# Substitutions in a nanobody directed at a Bacteroidota cupin protein

The target was a cupin domain-containing protein from Bacteroidota. Its site comprised strands and adjoining loops, where hydrophobic side chains lay beside charged ones.

Target sequence: MRNLILTIGLFTTLMSGTAYAQQSGVTRTDLQRHTIEAAGYETIQARIDLEPGTSVGMHSHPGEEVIYVLEGIFEYQLEGEDPVILKAGEVLFVPAGKNHSAKNIGAVKASELATYIVRKDKPLLLFKK

Starting nanobody (VHH, 121 residues): QVQLVESGGGSVQAGGSLRLSCAASGVTSSIDLMGWFRQAPGKQREFVAAIFWREGNTYYADSVKGRFTITRDNAKNTMYLQMDSLKPEDTAVYYCNANIKDSWGQVEQYWGQGTQVTVSS

Co-folded model of the target and the binder:
């Protein structure tokens, strides 16, 4: 698949099935990105905003993710673990490579600050098919 | 030290009602939120309902909206789940969950032992 992932709109996604990737109602705002002393790694910060009832599907990162909930209420599911409900001011640690999902279970926009410590040479998001 | 104890589970026919309680003891600081999860055999534990302890805001899974009502009694550190119009699909062990600050100000999560709810056709 030279076109990747479709994205049929650039390539639109799609194909149909599929792909992808971007969920309606989810907005990622990149805040900062820096190389760190651990060779081959970088730190990335982003704000993730979910409209009510929307989710980010199961995915992983090539390193750790540290989450601070900025606004609203989220349900987080780490694969193979009990889910957790976190409100603004609460935090979550996601181990490197751990598949996880997030859902806004509230009636208003929910936001998290995500801080990643990840390999530079890998895609930040690896969605589970 | 912190313990969550559920009660009120049992068996009921479809269309019936049950009321679950969860009492939190050993709380030395403050409860941030409490909620109910459920787990059917062979399935992952899933969210049912939550309540922000001080503010009183409530949240429900889509599968239970309009049928279940979560409430709390702040003075007794006790949460309730009124379950009406029960369906066989509601059959599960129901777990109390709480986010509670410890004496250092850090929020920790606690689970109860669970109470069985069985809804027969």
């Amino acid at each position: 698949m030279r076109n990747l992932i479709l994205t049929i709109g650039l390539f639109t996604t799609l194909m149909s099935g599929t792909a992808y990737a971007q969920q309606s109602g989810v907005t990622r705002t990149d805040l900062q990105r820096h190389t760190i002393e651990a060779a081959g790694y970088e730190t990335i910060q982003a704000r993730i905003d979910l409209e009510p009832g929307t989710s980010v599907g199961m995915h992983s990162h090539p390193g750790e993710e540290v989450i601070y909930v900025l606004e609203g209420i989220f349900e987080y599911q780490l694969e193979g673990e009990d889910p957790v409900i976190l409100k603004a001011g609460e935090v979550l640690f996601v181990p490197a490579g751990k598949n996880h999902s997030a859902k806004n279970i509230g009636a208003v926009k929910a936001s998290e600050l995500a801080t990643y410590i990840v390999r530079k040479d890998k895609p930040l998001l690896l969605f589970k098919k | 030290q912190v313990q969550l104890v559920e009660s009120g589970g049992g068996s009921v026919q479809a269309g019936g009602s049950l009321r679950l309680s969860c009492a939190a003891s050993g709380v030395t600081s403050s409860i941030d939120l409490m909620g109910w999860f459920r787990q059917a055999p062979g399935k992952q534990r899933e969210f049912v309902a939550a309540i922000f302890w001080r503010e009183g805001n409530t949240y429900y899974a889509d599968s239970v909206k309009g049928r279940f009502t979560i409430t709390r009694d702040n003075a007794k550190n006790t949460m309730y789940l009124q379950m009406d119009s029960l369906k066989p699909e509601d059959t599960a062990v129901y777990y109390c969950n709480a986010n509670i600050k410890d004496s250092w100000g850090q929020v920790e999560q606690y689970w109860g032992q669970g109470t069985q709810v069985t809804v027969s056709s």

All structures and outcomes were computational predictions, untested by experiment. Residues are numbered sequentially along each chain, not by an antibody scheme.

In the starting model, binder Leu33, Phe37 and Phe47 gathered around target Ile85. CDR2 lay against target Ile73, Lys87 and Gly106, while CDR3 reached target Val84, Ile85 and Glu90. Each variant was made from, and compared with, the best design so far, termed the baseline.

## Q109K

Were the binder to take on Q109K, the predicted result would be a large loss of binding. Gln109, in CDR3, had rested against target Val84. With lysine, the binder could not be placed reliably, so no new contacts could be assigned. A charge beside that hydrophobic side chain may have been unfavorable.

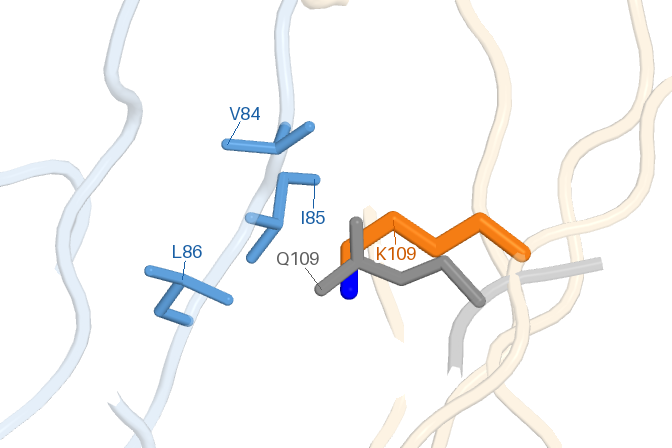
Q109K near target Val84, Ile85 and Leu86, with the old side chain in gray, the new in orange and target residues in blue. These views use one predicted model apiece and draw its polar contacts as dashes; only those that persist from model to model count as bonds in the text.

## K101R

In predicted binding, K101R was an improvement over the baseline. Lys101, in CDR3, had made no consistent contact, whereas arginine formed a hydrogen bond to the backbone of target Gly89. Its longer reach and broad guanidinium group probably made that bond accessible. The substitution was carried forward.

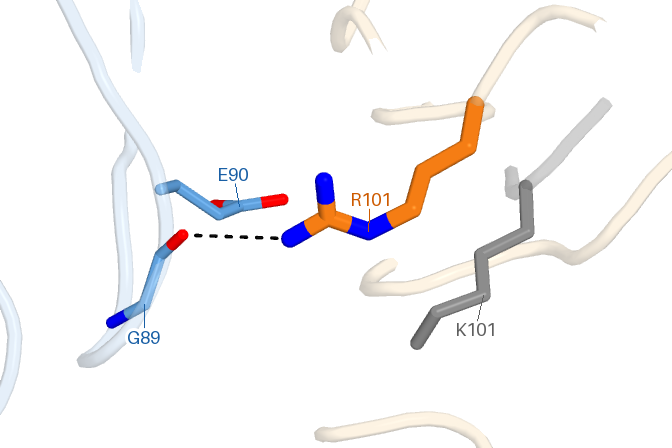
K101R with target Gly89 and Glu90.

## F52Y

Upon F52Y, the complex was predicted to form less readily. Phe52, in CDR2, had packed against target Ile73 and Lys87. Tyrosine kept those contacts and added a hydrogen bond to the backbone of target Gly72. That bond may not have repaid the cost of removing water from the hydroxyl, and phenylalanine was retained.

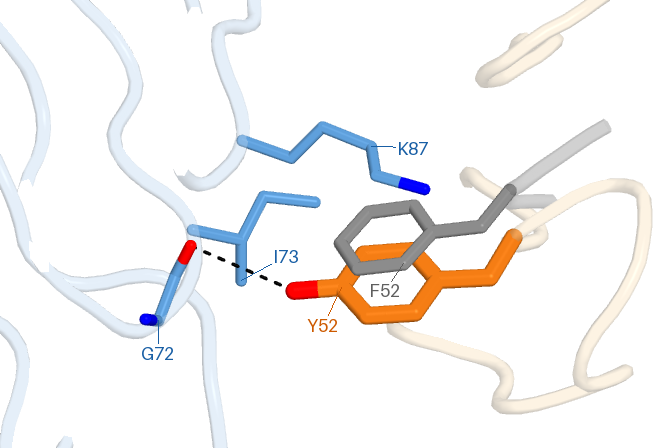
F52Y with target Gly72, Ile73 and Lys87.

## Q109Y

A binder carrying Q109Y would be expected to bind less well. Tyrosine preserved glutamine's contact with target Val84, reached target Leu86 and hydrogen-bonded to the backbone of target Val91. These additions did not explain the decline, but they showed that a more extensive interface need not be favored. The binder kept Gln109.

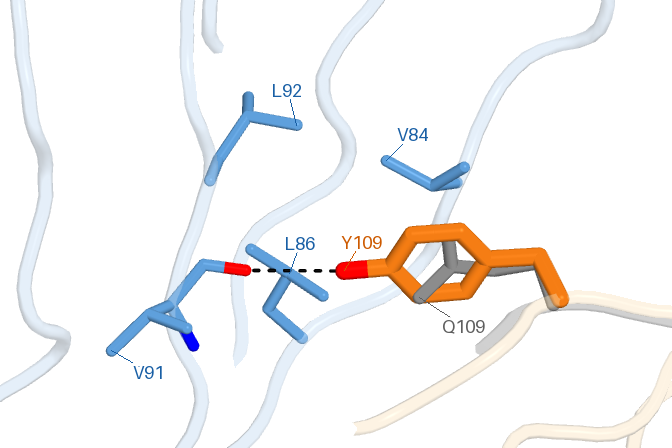
Q109Y beside target Val84, Leu86, Val91 and Leu92.

## F52L

In terms of modelled binding, F52L was a step forward from the baseline. Leucine stayed against target Lys87 but gave up the ring's contact with target Ile73. A smaller aliphatic group may have fitted the lysine's hydrocarbon stem better, although the contacts alone did not establish this. The baseline now carried K101R and F52L.

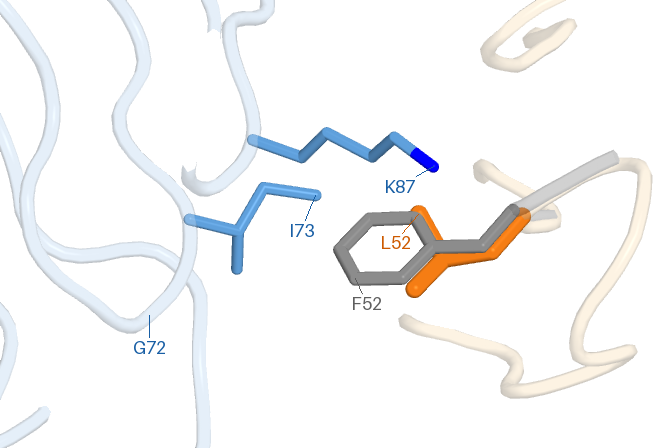
F52L with target Gly72, Ile73 and Lys87.

## E55D

With E55D, the modelled complex formed less readily. Glu55, in CDR2, had made a salt bridge with target Lys87, while aspartate found no lasting partner. The hydrogen bond from binder Arg101 to target Gly89 also disappeared. Aspartate, shorter by a methylene group, probably could not carry the charge far enough, and Glu55 stayed.

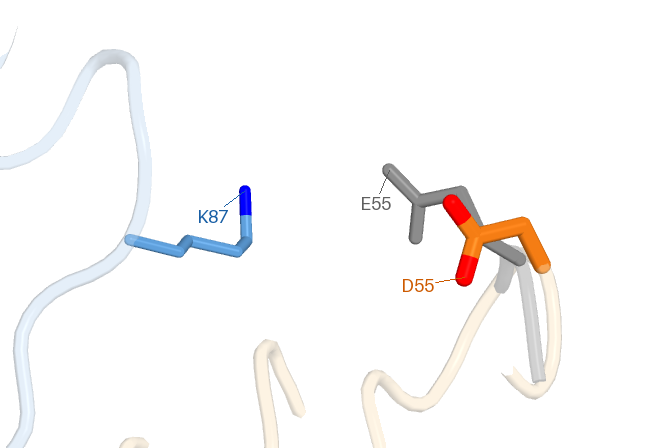
E55D near target Lys87.

## N99D

Were N99D introduced, the expected result would be a severe loss of binding. Asn99, in CDR3, had hydrogen-bonded to the backbone of target Ile85 and to target Glu90, against which it also packed. The variant had no dependable placement and was dropped. Aspartate lacks the amide's hydrogen-bond donor and would probably be repelled by that glutamate.

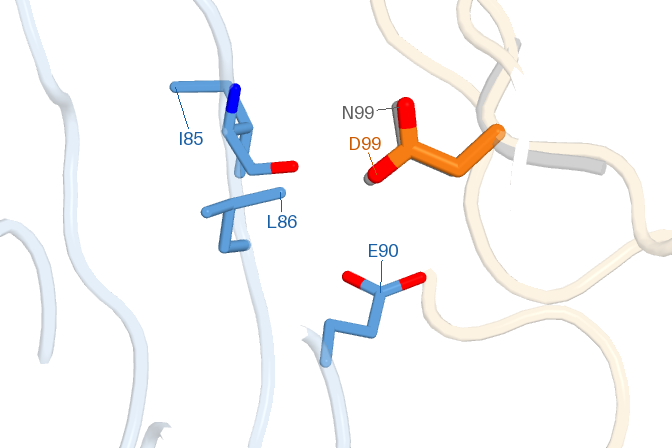
N99D laid onto the earlier design's pose, with target Ile85, Leu86 and Glu90.

## V107K

For predicted binding, V107K was neither a gain nor a loss. Val107, in CDR3, had leaned on target Glu90. Lysine kept that contact, adding a salt bridge to it and a hydrogen bond to the backbone of target Ile85.

Elsewhere, salt bridges joined binder Asp32 to target Lys87 and binder Arg101 to target Glu90. However, the arginine came near the like charge of target Lys87, binder Asp32 and Leu33 stopped packing against that lysine, and the aspartate no longer packed against target Glu90. Gains and losses may have cancelled, and the baseline stood.

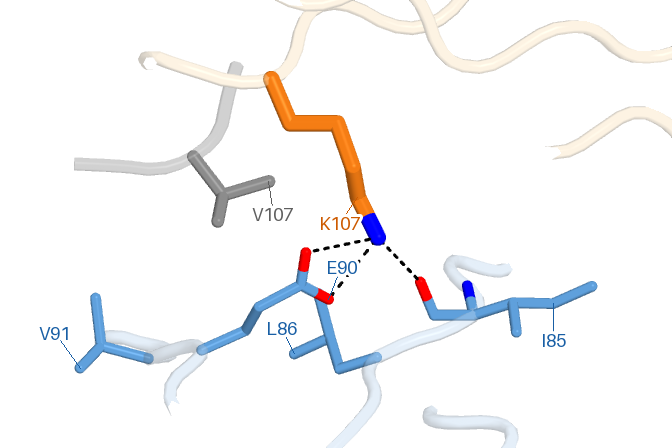
V107K with target Ile85, Leu86, Glu90 and Val91.

## L52S

Upon L52S, the complex was computed to form less readily. Serine still touched target Lys87, but binder Leu33 lost its contact with that residue and binder Glu55 lost its salt bridge to it. Binder Tyr59 also left target Gly106. Leucine, which was retained, may have supplied enough nonpolar bulk to organize the neighboring contacts.

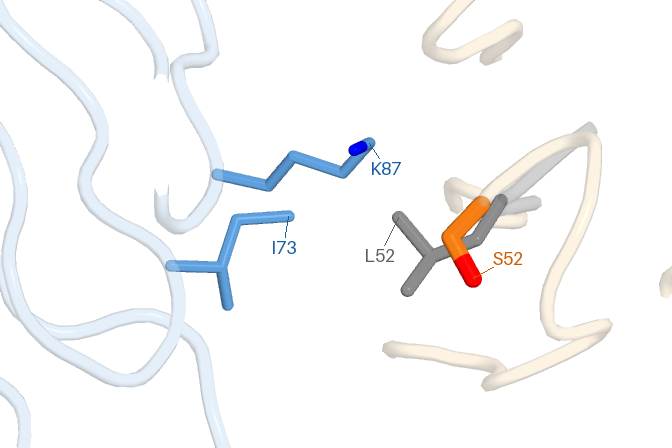
L52S beside target Ile73 and Lys87.

## L33I

If the binder took on L33I, essentially no change in binding would be expected. Leu33, in CDR1, had contacted target Ile85 and Lys87, and isoleucine reached target Leu86 as well. Binder Asp32 and Asn99 meanwhile ceased to pack against target Glu90. The position appeared to tolerate different branching at equal size, and leucine remained in the baseline.

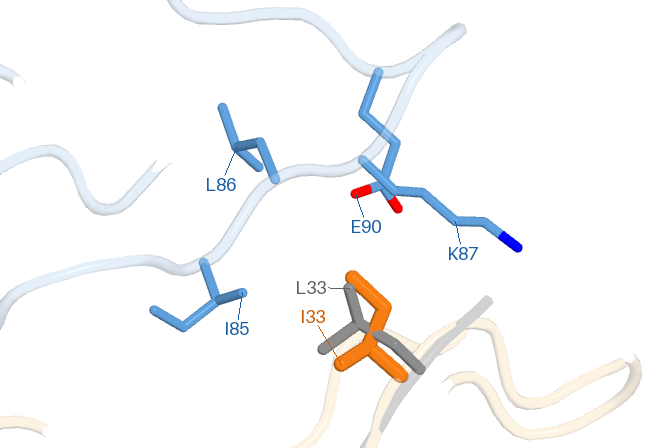
L33I with target Ile85, Leu86, Lys87 and Glu90.

## N99L

In computed binding, N99L was a large step backward. Leucine only grazed target Val84, Ile85, Leu86 and Glu90, and asparagine's hydrogen bonds were gone. Contacts of binder Asp32, Leu33 and Arg101 with target Glu90, Lys87 and Gly89, respectively, were also lost. Similar size evidently could not replace the polar amide, so Asn99 was kept.

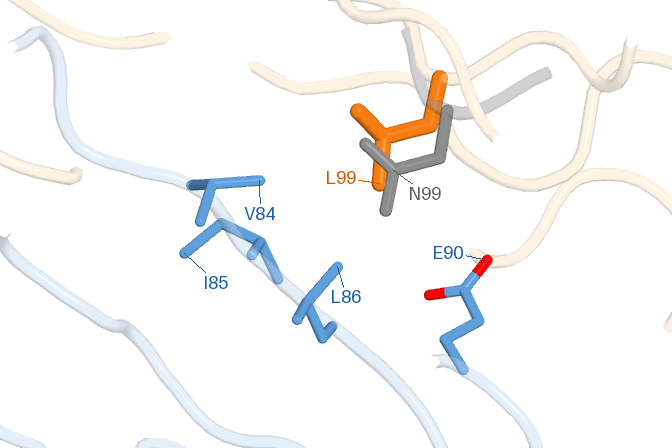
N99L with target Val84, Ile85, Leu86 and Glu90.

## L33F

After L33F, the complex was predicted to form far less readily. Leucine had sat against target Ile85 and Lys87, but the phenylalanine variant adopted no well-defined position on the target and was discarded. A rigid ring may have been too bulky for a space that accepted leucine or isoleucine.

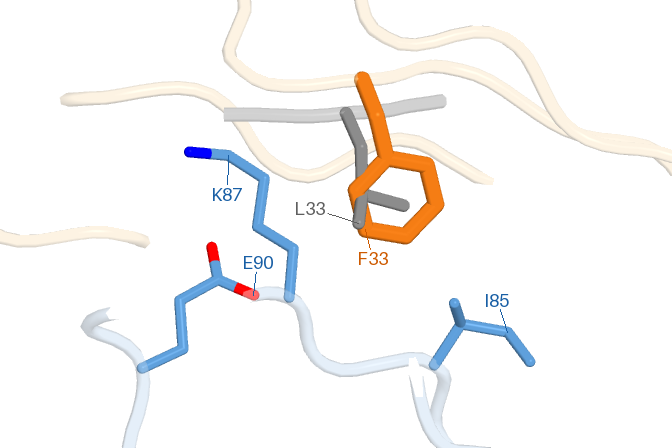
L33F near target Ile85, Lys87 and Glu90.

## L33Y

Were the binder to carry L33Y, the predicted result would be much weaker binding. Tyrosine kept leucine's contact with target Ile85 but not with target Lys87. Binder Gln109 gained a hydrogen bond to the backbone of target Pro83, while binder Asn99 lost its hydrogen bond and packing with target Glu90. The ring may have shifted the surrounding interface, and it was not adopted.

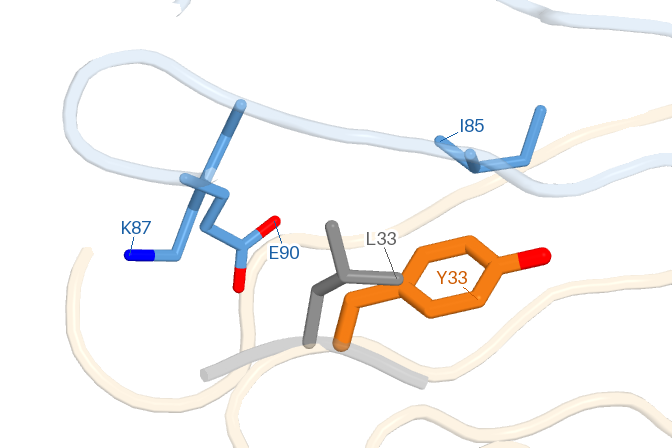
L33Y near target Ile85, Lys87 and Glu90.

## Y59D

In terms of predicted binding, Y59D fell behind the baseline. Tyr59, in CDR2, had covered target Ile73 and Gly106. Aspartate kept the glycine contact and hydrogen-bonded to the backbone of target Ala107, but no longer reached the isoleucine. The polar bond apparently did not compensate for the lost hydrophobic packing, and Tyr59 stayed.

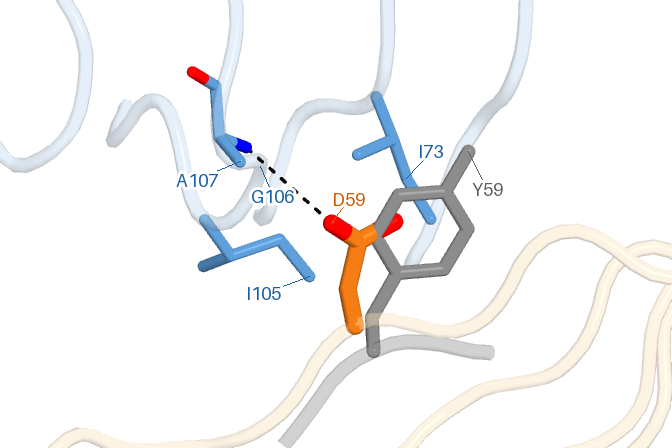
Y59D with target Ile73, Ile105, Gly106 and Ala107.

## V107I

Upon V107I, the modelled complex formed more readily. Isoleucine, like valine, rested on target Glu90. Salt bridges appeared between binder Asp32 and target Lys87 and between binder Arg101 and target Glu90, with the same like-charge approach and packing losses seen for V107K.

Because V107K had brought no predicted gain, this rearrangement alone could not explain the improvement. Isoleucine may have supported it without the cost of partly burying another charge. V107I joined the baseline.

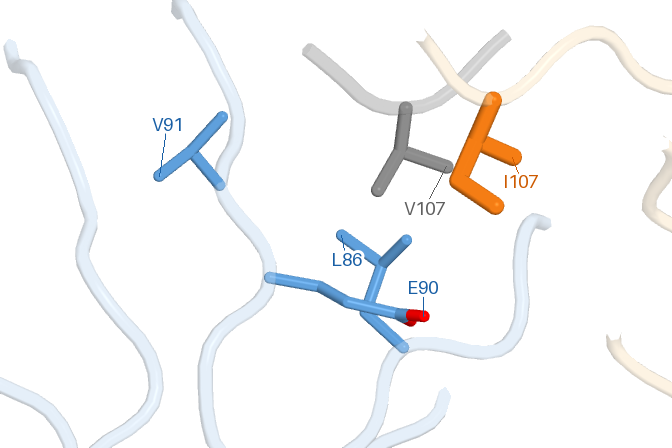
V107I beside target Leu86, Glu90 and Val91.

## L33F

Were the updated baseline to take on L33F, a large loss of binding would again be expected. Binder Leu33 now touched only target Ile85, yet replacing it once more left the complex without a reliable arrangement. The change in CDR3 had apparently made no room for a ring, and leucine was kept.

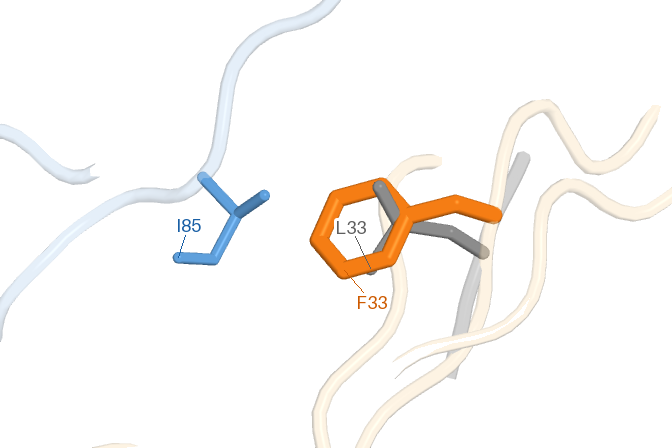
L33F with target Ile85.

## N99F

In modelled binding, N99F was a major step backward. Binder Asn99 no longer bonded to target Glu90 in this baseline, but still held the backbone of target Ile85. The phenylalanine variant could not be positioned with confidence and was rejected. Loss of the backbone hydrogen bond, perhaps compounded by crowding, was a plausible cause.

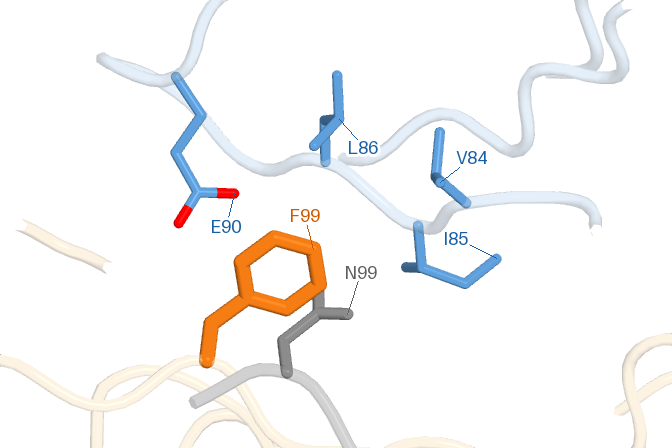
N99F with target Val84, Ile85, Leu86 and Glu90.

## Final design and preferences of the target

The best design combined F52L, K101R and V107I. It was predicted to bind far better than the starting nanobody, and its interface was modelled with confidence.

Final sequence: QVQLVESGGGSVQAGGSLRLSCAASGVTSSIDLMGWFRQAPGKQREFVAAILWREGNTYYADSVKGRFTITRDNAKNTMYLQMDSLKPEDTAVYYCNANIRDSWGQIEQYWGQGTQVTVSS

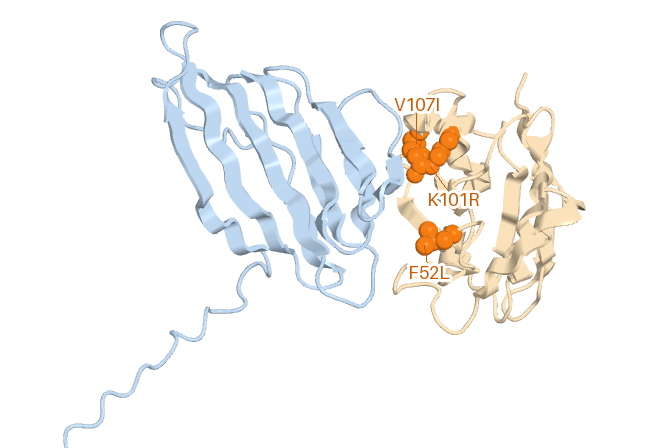
The whole final complex, with the target in pale blue, the binder in pale orange and side chains that differ from the start as orange spheres.

The predictions favored a hydrophobic cluster around target Ile85, formed by binder Leu33, Phe37 and Phe47, with binder Asn99 hydrogen-bonding to the same residue's backbone. Binder position 33 suited leucine or isoleucine, whereas position 99 accepted none of the alternatives to asparagine. Binder Arg45 and Trp111 engaged target Asp82, although neither they nor the framework phenylalanines were varied.

Around target Lys87 and Glu90, the models favored complementary charges from binder Asp32 and Arg101, flanked by aliphatic Leu52 and Ile107. They also preferred binder Tyr59 against target Ile73 and binder Gln109 against target Val84. Glutamate was favored over aspartate at binder position 55, though its salt bridge was absent from the final interface.

The binder changes most strongly disfavored were aromatic rings at position 33, replacement of Asn99 and lysine at position 109. Lesser predicted losses came from serine or tyrosine at 52, aspartate at 55 or 59, and tyrosine at 109. Several of these added a hydrogen bond to the target backbone, which suggested that such a bond helped only when the side chain also suited its surroundings in size and polarity.